Interviewer: The target is a PaaR repeat-containing protein: MPAVTLKGHMGSGHGCWPPRPNVEGESRFTVRGIPVHCQGHAWGAHTCPSIPETHASILAAGAPRFTVAGRQIGRIGDPVACGSTVAQGETRFTVGG

The starting antibody Fv, numbered sequentially along each chain, is: VH: QVQLQESGPGLVKPSETLSLTCTVSGFFGEDYSWHWVRQAPGKGLEWLGVINYKGLTYYNTPFTSRLTISVDTSKNQFSLKLSSVTAADTAVYYCARKYLDGLDHWGQGTLVTVSS VL: EIVLTQSPDFQSVTPKEKVTITCRASQSVRYNLHWYQQKPDQSPKLLIKHAFLLHSGIPSRFSGSGSGTDFTLTINSLEAEDAATYYCQQDKDFPRTFGQGTKLEIK

Designer: Every structure and effect here comes from a computer prediction of the interface, not from measurement.

Interviewer: The first trial puts histidine in place of heavy-chain Lys98, which salt-bridges to target Glu53 and hydrogen-bonds to Thr54's backbone. Leucine replaces light-chain Phe94, which contacts target Ile51, Pro52 and Glu53. True or false: this favors binding.

Designer: False; predicted binding is worse, so the starting design remains the baseline. Neither new residue is placed reliably, but shorter, mostly neutral histidine may be unable to keep the salt bridge.

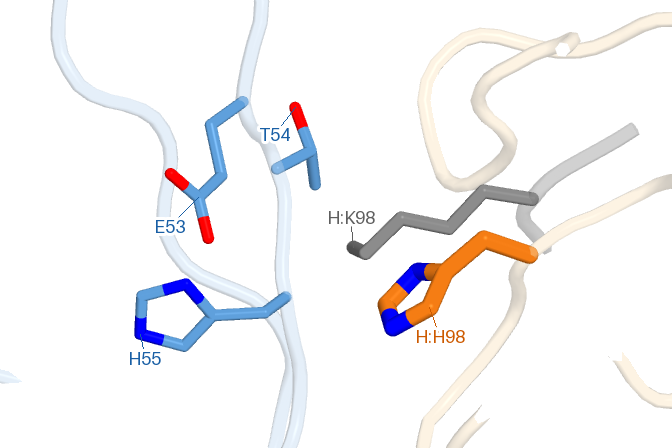
Histidine (orange) in place of heavy-chain Lys98 (gray), with target Glu53, Thr54 and His55 (blue). In every panel, a dashed line is a polar contact in that particular model; some don't hold up in repeat predictions, and the text doesn't count them.

Interviewer: Isoleucine replaces light-chain Arg30, which touches target Gly83 and hydrogen-bonds to Cys82's backbone. Tyrosine replaces light-chain Phe94, against target Ile51 to Glu53. Is binding better or worse?

Designer: Worse, in the prediction. The new geometry is uncertain, though isoleucine's side chain cannot make that hydrogen bond, and tyrosine's hydroxyl may fit poorly.

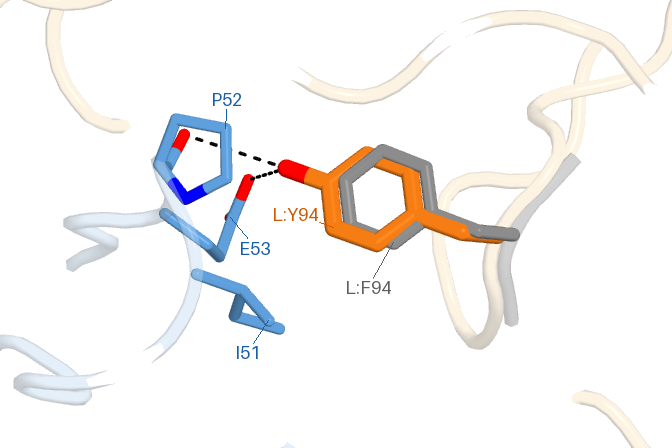
Tyrosine in place of light-chain Phe94, with target Ile51, Pro52 and Glu53.

Interviewer: In the heavy chain, arginine replaces Tyr58, which rests on target Pro52, and threonine replaces Asp101, which grazes target His55, Ala56 and Ser57. Can you tell me whether binding gets worse or better?

Designer: Better, by the model, and both mutations join the baseline. Arginine still rests on Pro52, while threonine only brushes Ala56. These contacts don't explain the gain.

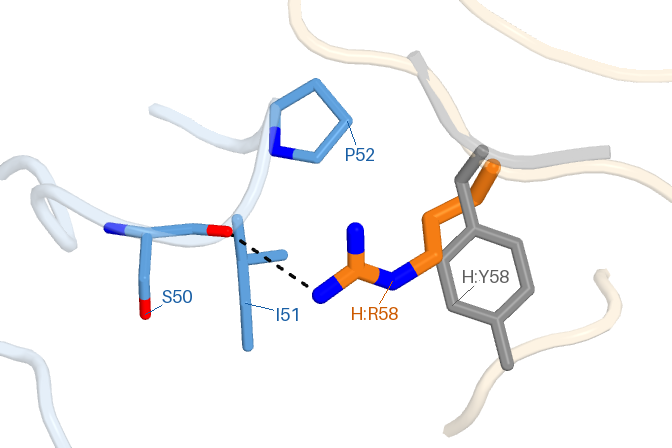
Arginine in place of heavy-chain Tyr58, with target Ser50, Ile51 and Pro52.

Interviewer: Lysine replaces heavy-chain Leu56, which lies against target Ser50 and Pro52, and leucine replaces heavy-chain Phe28, which has no stable target contact. How does this compare with the baseline?

Designer: It is predicted to bind worse. Lysine keeps only Pro52, and the new leucine stays unengaged. Two hydrogen bonds disappear: heavy-chain Glu30 to target Thr47, and heavy-chain Lys98 to target Thr54's backbone. A flexible, charged side chain may fit here less snugly than leucine.

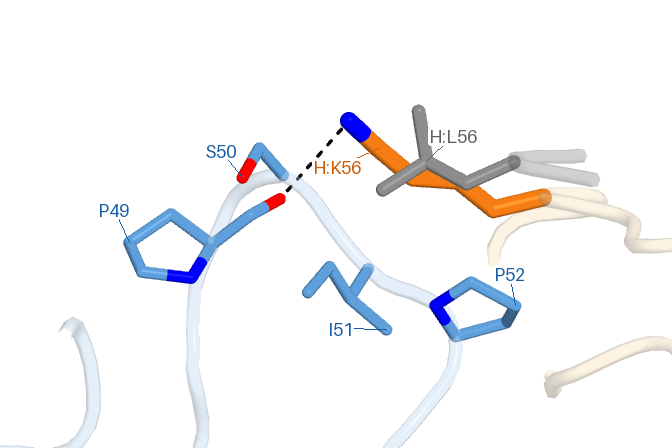
Lysine in place of heavy-chain Leu56, with target Pro49 to Pro52.

Interviewer: Now isoleucine replaces that same Leu56, and proline replaces light-chain Asn32, which skims target Ala81 and Cys82. Is binding lower or higher?

Designer: Lower, as computed, with neither residue confidently positioned. Isoleucine's different branching could spoil the fit, or proline could distort its loop.

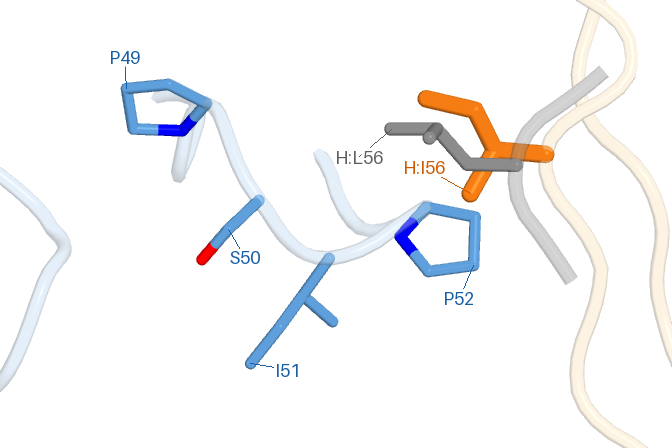
Isoleucine in place of heavy-chain Leu56, with target Pro49 to Pro52.

Interviewer: Take tyrosine in place of heavy-chain Lys98, the partner of target Glu53 and Thr54, with leucine in place of heavy-chain Asp31, which grazes target Ala45 and Thr54. How does affinity change?

Designer: Predicted affinity rises, and both mutations carry forward. Tyrosine gives up lysine's salt bridge and hydrogen bond to lie against target Glu53 and His55, while leucine just brushes Thr54. Heavy-chain Leu56 gains contact with target Ile51, and heavy-chain Leu100 forms a backbone-to-backbone hydrogen bond with target Ala56. Packing by a ring larger than histidine's may outweigh the lost bonds, though either mutation could be responsible.

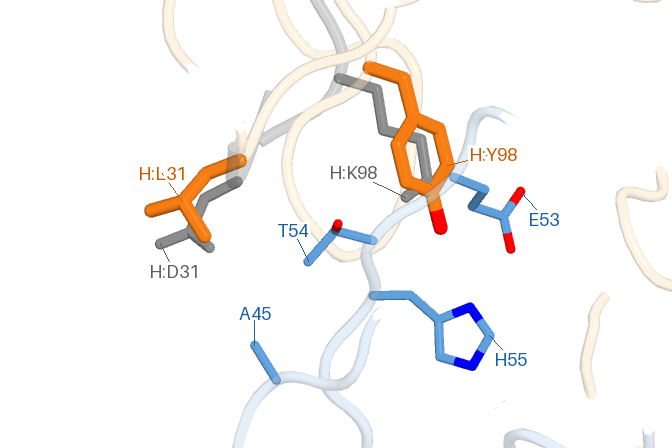
Tyrosine and leucine in place of heavy-chain Lys98 and Asp31, with target Ala45 and Glu53 to His55.

Interviewer: Aspartate replaces heavy-chain Tyr32, which has no lasting target contact, and phenylalanine replaces light-chain Leu53, which scarcely reaches target Ile58. True or false: this favors binding.

Designer: True, in the prediction, and this becomes the baseline. Phenylalanine settles against target Gly40 and Ile58, while aspartate stays unengaged. Heavy-chain Leu31 and Leu100 now press against target Thr54, and light-chain Tyr31 against target Pro79, although light-chain His50 loses target Ser57. The larger nonpolar ring plausibly fills a gap, but its effect isn't isolated.

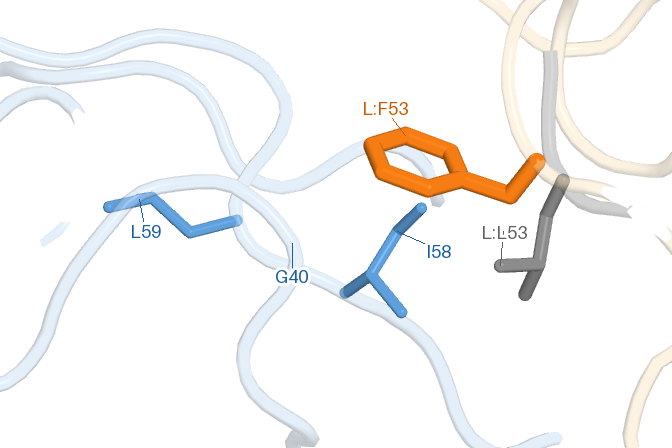
Phenylalanine in place of light-chain Leu53, with target Gly40, Ile58 and Leu59.

Interviewer: Tyrosine replaces heavy-chain Leu100, which runs along target Thr54 to Ala56 and makes that backbone bond. Proline replaces light-chain Tyr31, which covers target Ala60, Pro79 and Ala81. Tell me whether binding is better or worse.

Designer: Far worse, as modelled. Neither residue has a dependable placement. Proline removes a broad aromatic surface, and tyrosine may be too bulky for leucine's spot.

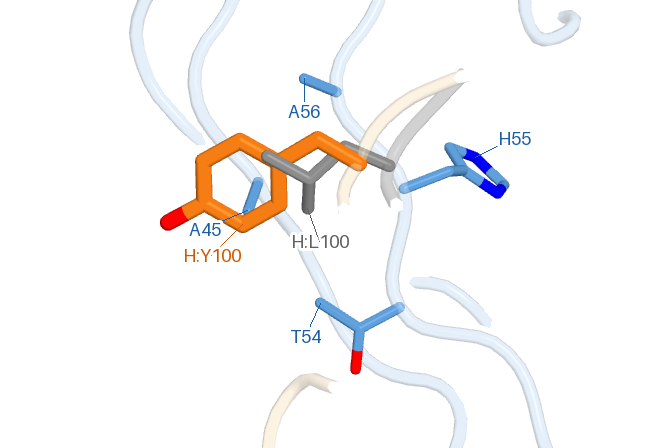
Tyrosine in place of heavy-chain Leu100, with target Ala45 and Thr54 to Ala56.

Interviewer: Tyrosine returns in place of heavy-chain Arg58, which in this baseline touches target Pro52 and hydrogen-bonds to Ser50's backbone. Alanine replaces light-chain Phe53, against target Gly40 and Ile58. Does binding get worse or better?

Designer: Much worse, the model suggests. Tyrosine keeps Pro52 without the hydrogen bond, and alanine hardly reaches Ile58. Both losses may contribute.

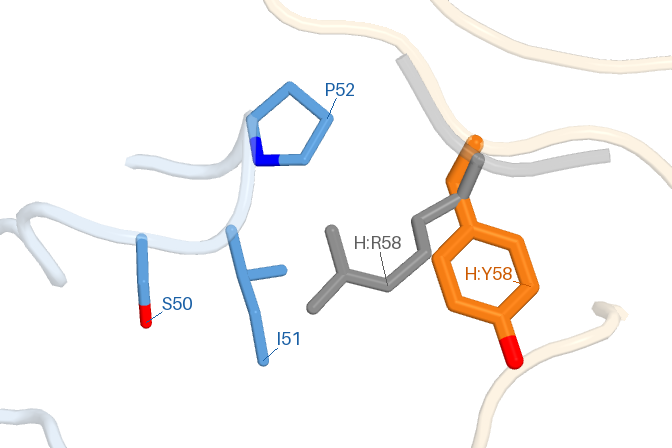
Tyrosine in place of heavy-chain Arg58, with target Ser50, Ile51 and Pro52.

Interviewer: Phenylalanines replace both heavy-chain Ile51, which grazes target Pro52, and heavy-chain Leu56, which covers target Ser50 to Pro52. How does this trial compare with the baseline?

Designer: It is expected to bind far worse. The model cannot settle where either ring goes, so crowding within their shared loop is only a guess.

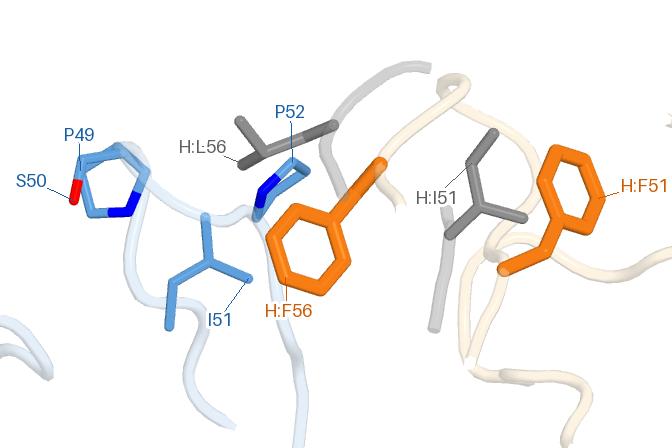
Phenylalanines in place of heavy-chain Leu56 and Ile51, with target Pro49 to Pro52.

Interviewer: Methionine replaces that Leu56, and phenylalanine replaces heavy-chain Ser33, which lightly touches target Pro52. Is binding lower or higher?

Designer: Much lower, by prediction. Phenylalanine meets target Pro52, Glu53 and Thr54, while methionine keeps target Ile51 and Pro52 but loses Ser50. Heavy-chain Val50 also loses Pro52. The added ring may win its contacts by displacing better-fitting neighbors.

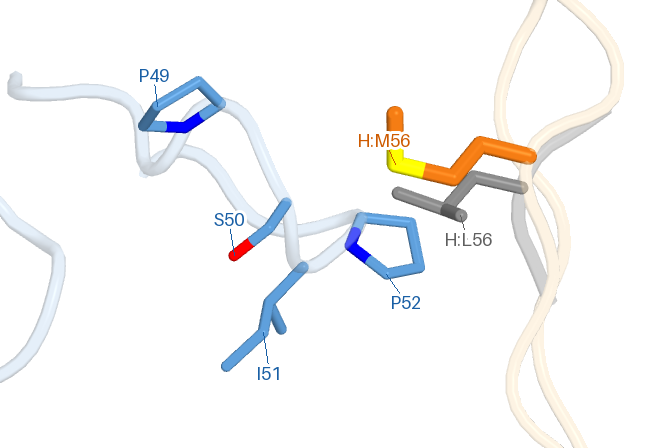
Methionine in place of heavy-chain Leu56, with target Pro49 to Pro52.

Interviewer: Arginine replaces heavy-chain Tyr98, against target Glu53 and His55, and alanine replaces light-chain Phe53, against target Gly40 and Ile58. What happens to affinity?

Designer: Computed affinity falls sharply. Arginine contacts Glu53, forms a salt bridge with it and hydrogen-bonds to target Thr54's backbone, but loses His55. Alanine only skims Ile58. Light-chain His50 gains target Ser57 and Ile58, and light-chain Asp91 no longer sits near Glu53's like charge, yet heavy-chain Leu100 loses its backbone bond. Better charge pairing apparently cannot make up for removing both rings.

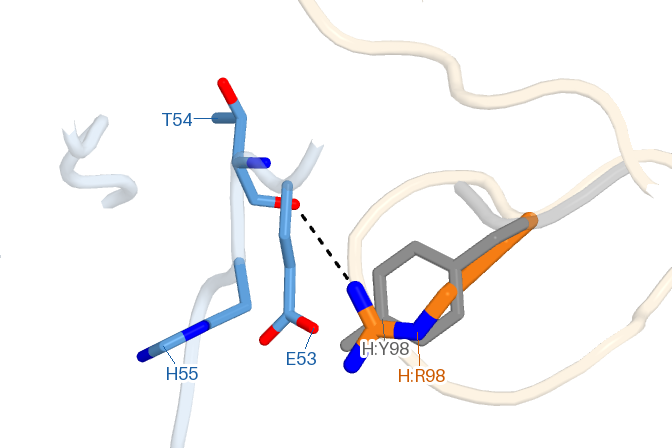
Arginine in place of heavy-chain Tyr98, with target Glu53, Thr54 and His55.

Interviewer: Phenylalanine replaces heavy-chain Leu100, along target Thr54 to Ala56, and leucine returns in place of light-chain Phe53, on target Gly40 and Ile58. True or false: this favors binding.

Designer: False; it is predicted to disfavor binding strongly. The new phenylalanine keeps Ala56 and the backbone bond but trades Thr54 and His55 for target Ala45. Leucine merely grazes Ile58. Light-chain His50 again gains target Ser57 and Ile58, while heavy-chain Val50 loses target Pro52. Shape seems to matter beyond hydrophobicity.

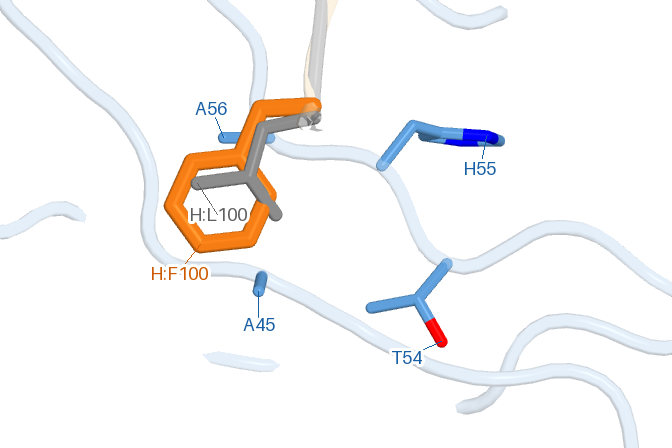
Phenylalanine in place of heavy-chain Leu100, with target Ala45 and Thr54 to Ala56.

Interviewer: Aspartate replaces heavy-chain Tyr98, on target Glu53 and His55, and histidine replaces light-chain Phe53, on target Gly40 and Ile58. Does that leave binding better or worse?

Designer: Far worse, in the model. Aspartate holds no stable contact, perhaps repelled by Glu53, and histidine keeps only Ile58. Heavy-chain Thr101 gains a hydrogen bond to target Ala56's backbone, and light-chain His50 makes the same gains as before, evidently without compensating.

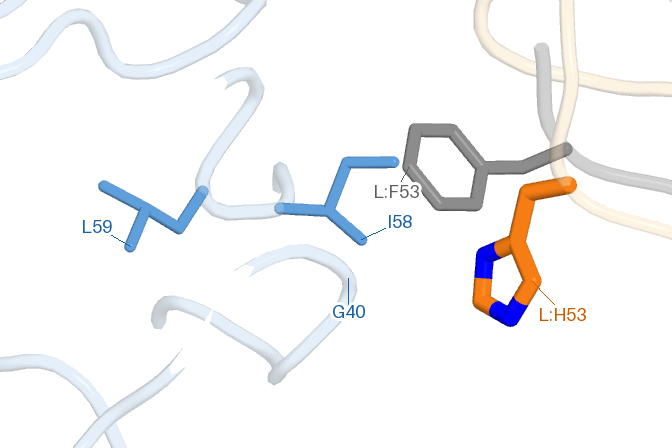
Histidine in place of light-chain Phe53, with target Gly40, Ile58 and Leu59.

Interviewer: In the heavy chain, tyrosine replaces Arg58, the partner of target Ser50 and Pro52, and alanine replaces Thr101, which brushes target Ala56. How does this compare with the baseline?

Designer: Predicted binding is much weaker. Tyrosine keeps only Pro52, alanine has no steady contact, and heavy-chain Leu100 loses target Thr54, although light-chain His50 repeats its gains. The missing hydrogen bond to Ser50 is again a suspect, but this reversal never appears alone.

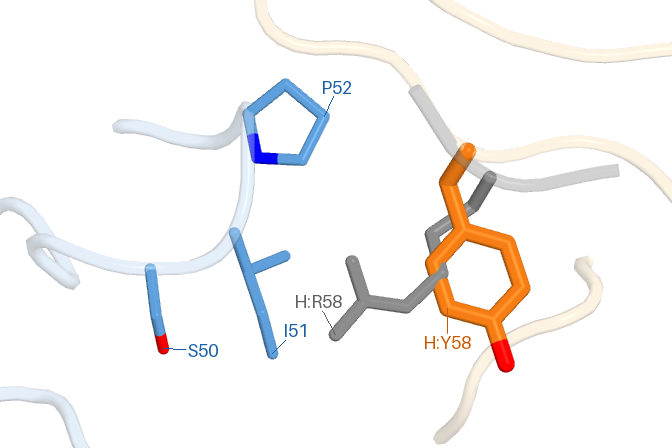
Tyrosine in place of heavy-chain Arg58, with target Ser50, Ile51 and Pro52.

Interviewer: Which design is best overall?

Designer: The one from the seventh trial, carrying heavy-chain Leu31, Asp32, Arg58, Tyr98 and Thr101 with light-chain Phe53. It is predicted to bind far better than the start, with moderate confidence in its interface: VH: QVQLQESGPGLVKPSETLSLTCTVSGFFGELDSWHWVRQAPGKGLEWLGVINYKGLTRYNTPFTSRLTISVDTSKNQFSLKLSSVTAADTAVYYCARYYLTGLDHWGQGTLVTVSS VL: EIVLTQSPDFQSVTPKEKVTITCRASQSVRYNLHWYQQKPDQSPKLLIKHAFFLHSGIPSRFSGSGSGTDFTLTINSLEAEDAATYYCQQDKDFPRTFGQGTKLEIK

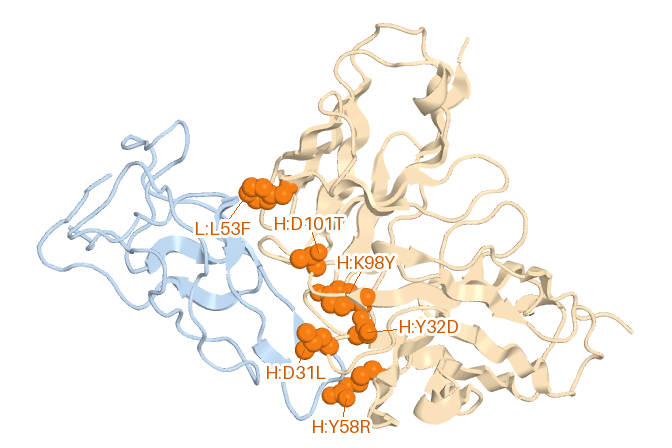
The final complex, with the target pale blue, the binder pale orange and the mutated side chains as orange spheres.

Interviewer: What does this target want from a binder?

Designer: The mutations come in pairs, so individual preferences are inferences. The predictions favor well-fitted packing along target Ser50 to Ile58, secured by bonds to its backbone. In the heavy chain, that means Val50, Asn52 and Leu56 around target Pro52, with Arg58 as a long hydrogen-bond donor to target Ser50. It also means an uncharged ring, Tyr98, over target Glu53 and His55, and aliphatic Leu31 and Leu100 against target Thr54, with Leu100's backbone paired to target Ala56.

In the light chain, they favor aromatic rings: Phe53 on target Gly40 and Ile58, Tyr31 on target Ala60, Pro79 and Ala81, and Phe94 on target Ile51. Light-chain Arg96 supplies the salt bridge to target Glu53.

They disfavor designs that replace heavy-chain Leu56, put rings at heavy-chain 33, 51 or 100, put charge at heavy-chain 98, shrink light-chain Phe53, or add proline at light-chain 31 or 32.